# A nanobody against a helical face of PilT

The nanobody covered one side of a helix and the neighbouring strands of the twitching motility protein PilT from Bacillota. Methionine, isoleucine and alanine made much of this surface nonpolar, while lysine, serine and glutamate added polar groups along the helix.

Target sequence: MVKFIVGEKGTGKTKMMISMANEASKASKGHVVYIDRDKNHMYDLDRSLRFINAGDFQIENLKAFYGFLCGVISQNFDIETIFIDGIKVISDAEEECLKQFVENLENLNKKFEVDFIVSMSRNPNNVPEFLKSYF

Starting nanobody: EVQLLESGGGEVQPGGSLRLSCAASGFILSESILHWYRQAPGKQREWVSTIPFGILELYASSVKGRFTISRDNAKNTLYLQMSSLRAEDTAVYYCAKSPNPDPADREKDYWGQGTLVTVKP

All structures and changes in binding were computed, not measured at the bench. Residues are numbered sequentially along each chain, without an antibody numbering scheme.

In the starting model, the binder's CDR2 loop lay over M16, S19, M20, E23, A24 and A27 of the target helix and reached I5 and I117 in the strands. Binder I33 in CDR1 met target E23, framework W47 met A27, and P103 in CDR3 met K15. Each round mutated the running best, initially this nanobody, and mutations were carried forward only if the prediction improved.

## Round 1: P52A/L56I

In CDR2, P52 rested on target M20 and L56 on target I117. The predicted effect was strongly negative. The variant could not be placed reliably, perhaps because a smaller residue at 52 and different branching at 56 loosened the nonpolar fit.

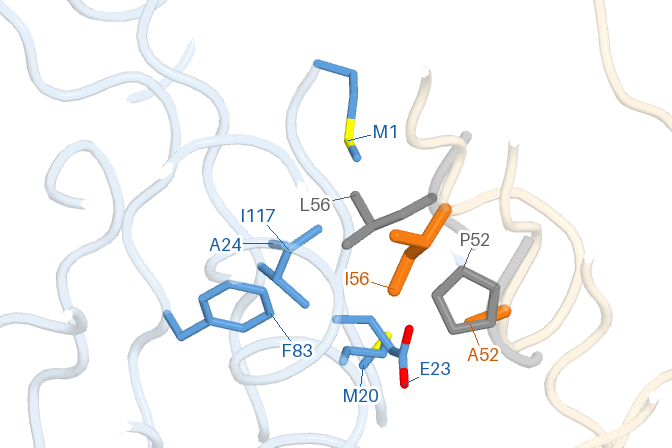
P52A/L56I overlaid on the earlier pose near target M20 and I117, with old side chains gray, new ones orange and target residues blue. Only one of the repeated predictions is pictured each time, with dashes for its possible hydrogen bonds; a bond that most other predictions lack is treated as absent in the text.

## Round 2: P101T/A104Y

In CDR3, P101 grazed target K15 and S19, while A104 had no lasting contact. The variant was a much poorer predicted binder. Its position became uncertain, which the sparse original contacts did not explain.

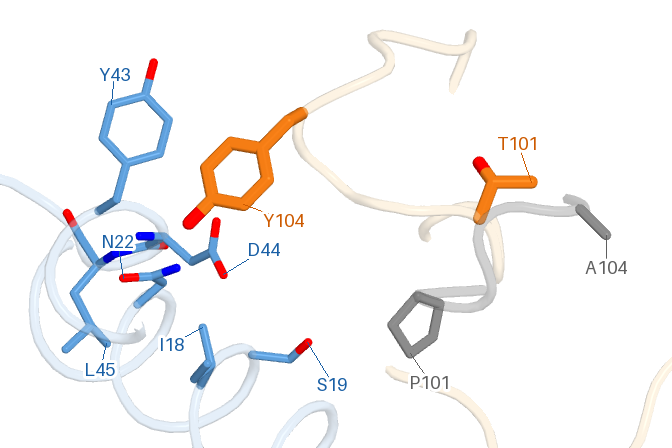
P101T/A104Y overlaid on the earlier pose near target I18, S19 and D44.

## Round 3: H35R/L58W

H35 in CDR1 brushed target E23, and L58 in CDR2 lay against E23, A24 and A27. The pair was predicted to be severely damaging, and no dependable complex emerged. Although arginine can pair with glutamate, either of these larger side chains may have crowded the helix.

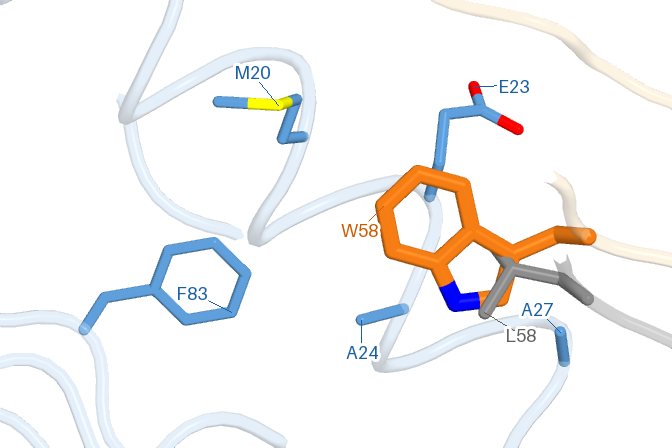
L58W beside target E23, A24 and A27.

## Round 4: I33L/H35L

Both CDR1 residues faced target E23, I33 closely and H35 marginally. By the model, the variant was far less likely to bind. It found no clear orientation, suggesting that nonpolar character alone could not replace the shape of isoleucine or the polarity of histidine.

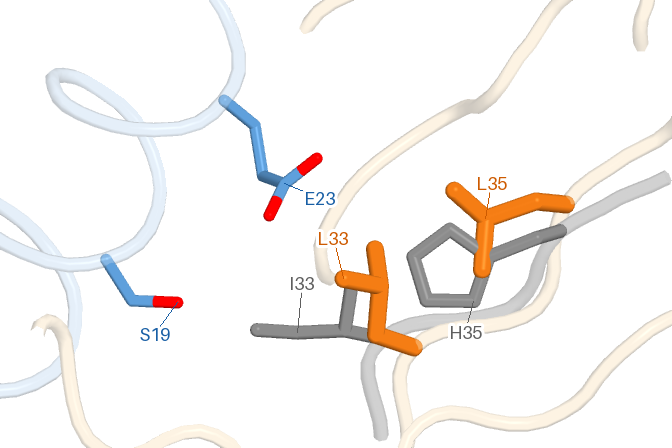
I33L/H35L beside target S19 and E23.

## Round 5: I33T/P52N

Binder I33 leaned on target E23, and P52 on M20. Their replacement gave a far poorer predicted binder with no trustworthy placement. Polar groups are costly to bury without hydrogen-bond partners, which may have counted against asparagine beside methionine.

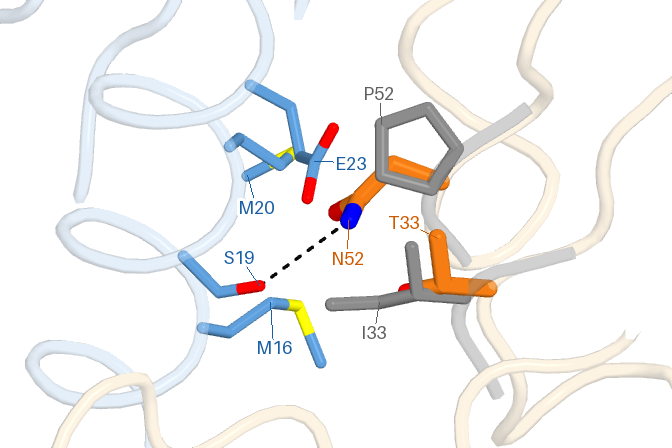
I33T/P52N beside target M20 and E23.

## Round 6: S98G/K108P

Neither S98 nor K108 in CDR3 touched the target consistently. The predicted effect was large and negative, leaving the binding geometry unresolved. Contacts offered no explanation, although flexible glycine or constrained proline could have changed the loop's shape.

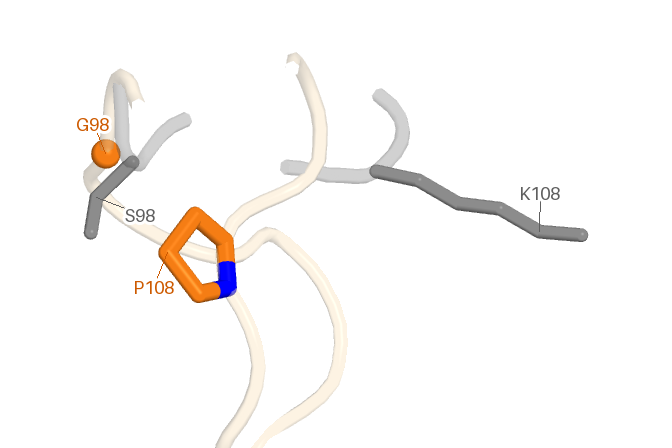
S98G/K108P overlaid on the earlier pose, with no target residue near enough to draw.

## Round 7: F53K/L56D

In CDR2, F53 spanned target M16, S19 and M20, while L56 met I117. The mutations were predicted to be highly damaging. The model could not settle on a complex, plausibly because charges now faced a largely nonpolar patch.

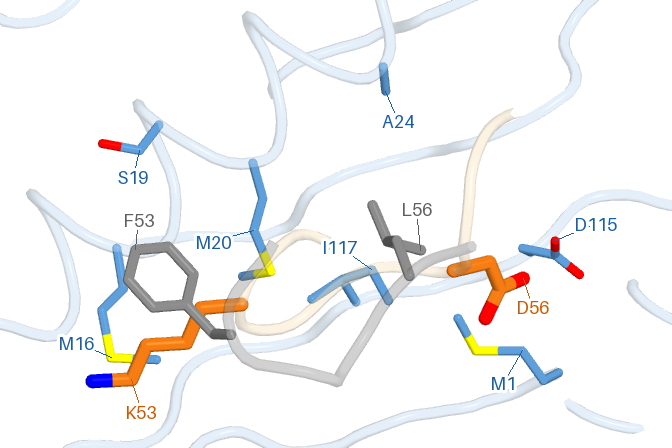
F53K/L56D overlaid on the earlier pose near target M16, M20 and I117.

## Round 8: P52G/F53M

Binder P52 and F53 shared target M20, with F53 also covering M16 and S19. Binding became much less likely, by the model, and the placement was doubtful. A looser backbone and the loss of a broad aromatic face were both possible causes.

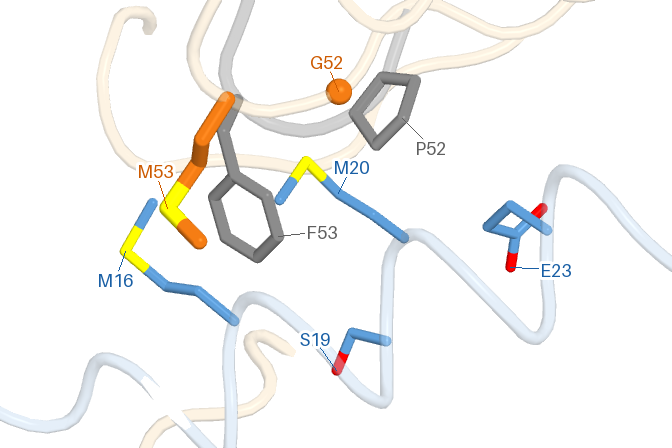
P52G/F53M overlaid on the earlier pose near target M16, S19 and M20.

## Round 9: I55F/P101A

I55 in CDR2 sat against target I5 and M20, and P101 in CDR3 skimmed K15 and S19. This was a much poorer predicted binder, without a reliable orientation. Phenylalanine may have fitted badly between strand and helix, though its effect could not be separated from that of P101A.

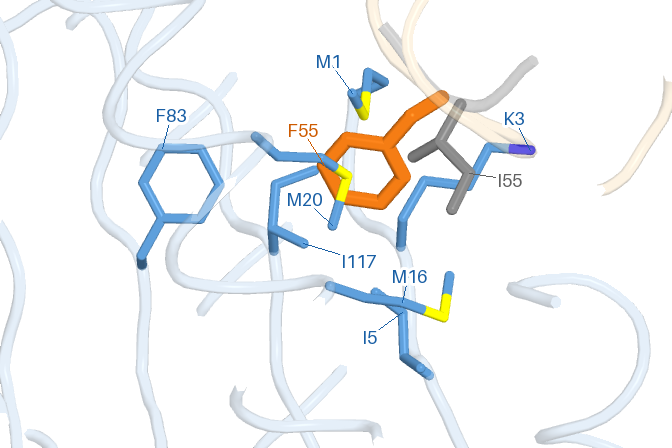
I55F overlaid on the earlier pose near target K3, I5 and M20.

## Round 10: I33Y/L56Y

Binder I33 contacted target E23, and L56 contacted I117. The predicted effect was sharply negative, so the starting nanobody remained the running best. No convincing complex formed, possibly because the rings needed more room than the aliphatic side chains had occupied.

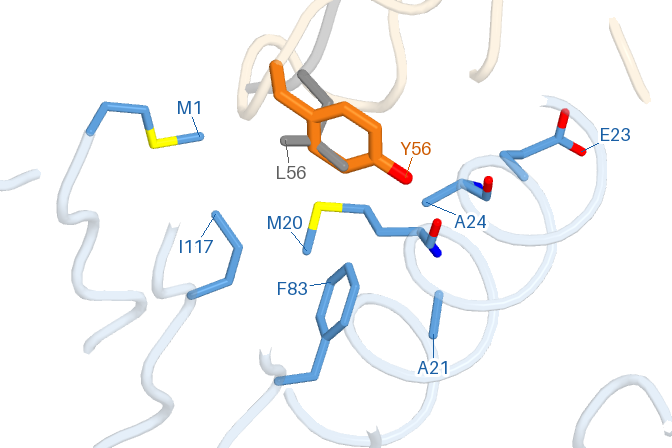
L56Y overlaid on the earlier pose near target M20, F83 and I117.

## Round 11: P52V/P101N

P52 in CDR2 lay on target M20, while P101 in CDR3 only brushed K15 and S19. The variant was a better predicted binder and became the running best.

V52 kept M20 and also reached E23, N101 settled against S19, and the binder's unchanged L56 gained contact with M20. Valine may have supplied nonpolar bulk that alanine, asparagine and glycine had lacked at 52. Both mutated sites gained contact, however, so neither could take sole credit.

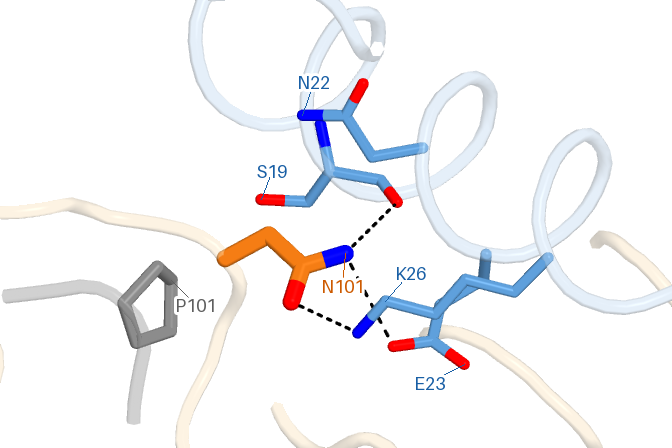
P101N near target S19 and N22, with the old binder overlaid on the new pose.

## Round 12: N101P/R106P

In CDR3, the new N101 rested on target S19, and R106 had no regular partner on the target. The predicted effect was negative, and N101 was retained. The restored P101 again only grazed K15 and S19, while P106 made no stable contact. Looser contact with S19 or a backbone restricted at 106 could have explained the decline.

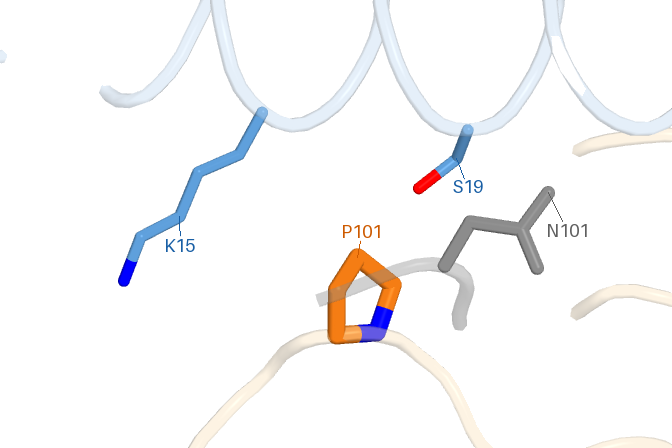
N101P near target K15 and S19, with the old binder overlaid on the new pose.

## Round 13: N101Y/A104T

Binder N101 met target S19, whereas A104 made no persistent contact. The pair was predicted to be advantageous and joined V52 in the running best.

Y101 lay against target K15, I18, S19 and D44, with a backbone hydrogen bond to S19 and a hydrogen bond to D44. T104 did not engage the target, and binder L56 lost contact with I117. Tyrosine was the likelier contributor, since its ring can cover a helix surface while its hydroxyl reaches a carboxylate, but it was not tested alone.

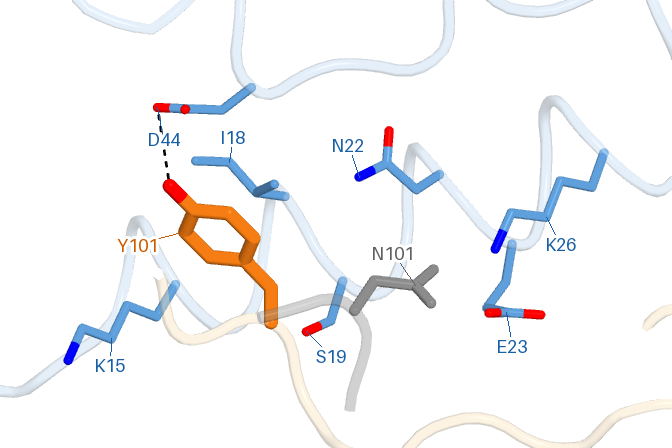
N101Y among target K15, I18, S19 and D44.

## Round 14: T50P/F53Y

In CDR2, T50 by now only skimmed target E23, while F53 still covered M16, S19 and M20. The model judged the variant far less likely to bind and could not position it securely. Proline may have distorted the backbone, or the added hydroxyl may have been poorly suited to the methionines.

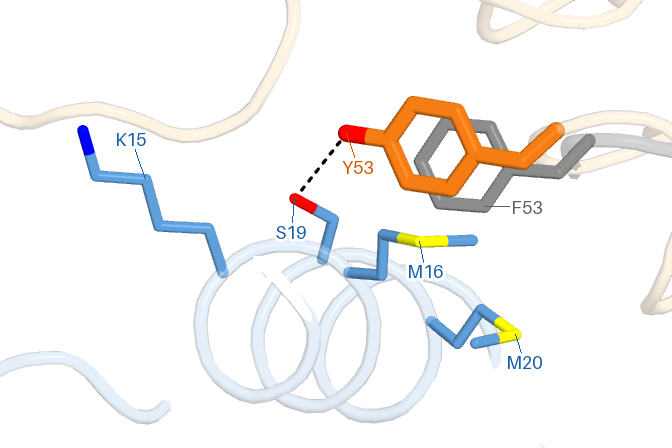
F53Y beside target M16, S19 and M20.

## Round 15: F53V/L56F

Binder F53 lay across target M16, S19 and M20, and L56 also touched M20. The mutations were predicted to be very damaging, with no well-defined complex. A ring at 56 apparently could not make up for the one removed at 53, and may itself have been too large.

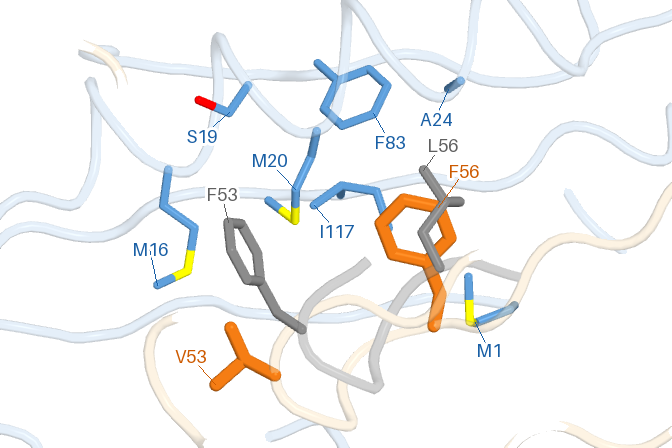
F53V/L56F beside target M16, M20 and I117.

## Round 16: Y101N/R106T

Binder Y101 contacted target K15, I18, S19 and D44, hydrogen bonding to the last two, while R106 had no steady contact. The result was a far poorer predicted binder. N101 scarcely reached S19 and T106 stayed unengaged, although binder I55 regained contact with target I5. Losing the tyrosine's interactions was the likely cause, with R106T a possible contributor.

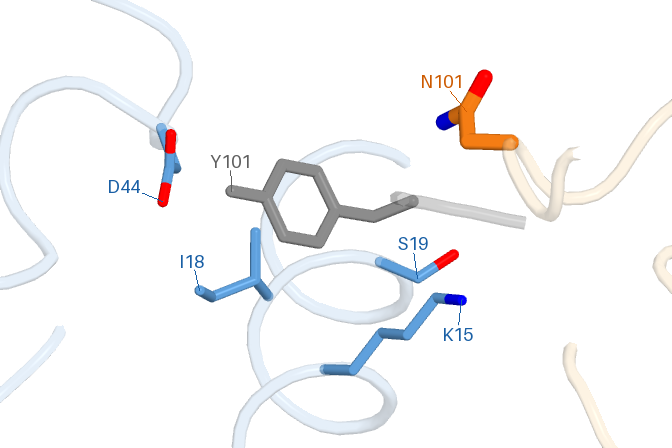
Y101N beside target K15, I18, S19 and D44.

## Round 17: S98N/R106T

S98 and R106 in CDR3 both lacked sustained contact with the target. The predicted effect was strongly negative, and the running best stood.

N98 formed a hydrogen bond to target E23, and T106 met E23 and K26, hydrogen bonding to the lysine. Binder P103 gained contact with K15, I18 and S19, but Y101 lost I18 and its hydrogen bonds to S19 and D44. The loop appeared to have rearranged, trading the tyrosine's interactions for less valuable ones.

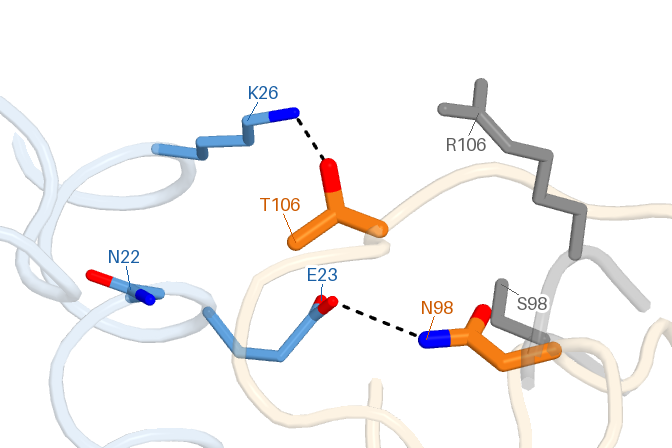
S98N/R106T near target E23 and K26, with the old binder overlaid on the new pose.

## The final design: P52V/P101Y/A104T

The best design overall came from round 13. It was a far better predicted binder than the starting nanobody, and its interface was modelled with confidence.

Final nanobody: EVQLLESGGGEVQPGGSLRLSCAASGFILSESILHWYRQAPGKQREWVSTIVFGILELYASSVKGRFTISRDNAKNTLYLQMSSLRAEDTAVYYCAKSPNYDPTDREKDYWGQGTLVTVKP

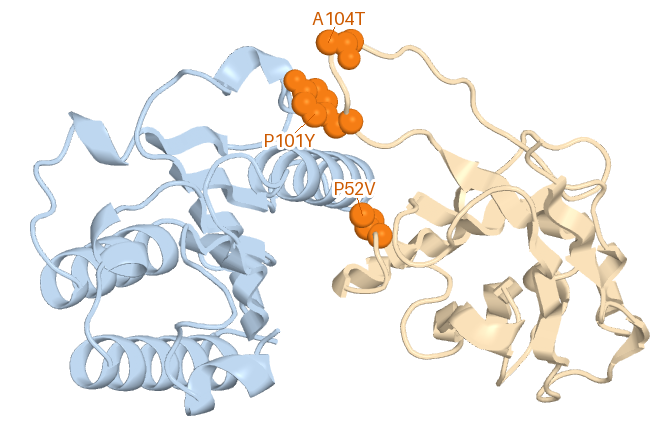
The whole final complex, with the target pale blue, the binder pale orange and the side chains of P52V/P101Y/A104T as orange spheres.

## What this surface wanted from a binder

The predictions favored a nonpolar CDR2 gathered around target M20, with valine at 52, phenylalanine at 53 and aliphatic side chains at 55 and 56. Further along the helix, binder I33, L58 and W47 together covered E23, A24 and A27. In CDR3 they favored tyrosine at 101, combining broad contact with hydrogen bonds to target S19 and D44, beside an acidic D102 that formed a salt bridge with K15.

The predictions disfavored variants with charges at 53 and 56, very small or polar residues at 52, any tested replacement of F53, or aromatic rings at 33, 55, 56 or 58. Variants altering S98, R106 or K108 also fared poorly, although those residues made no steady contact. Because mutations came in pairs, these preferences remained inferences for any single position. Overall, the model favored keeping the close nonpolar fit over M20 and avoiding new hydrogen bonds that came at the expense of those made by Y101.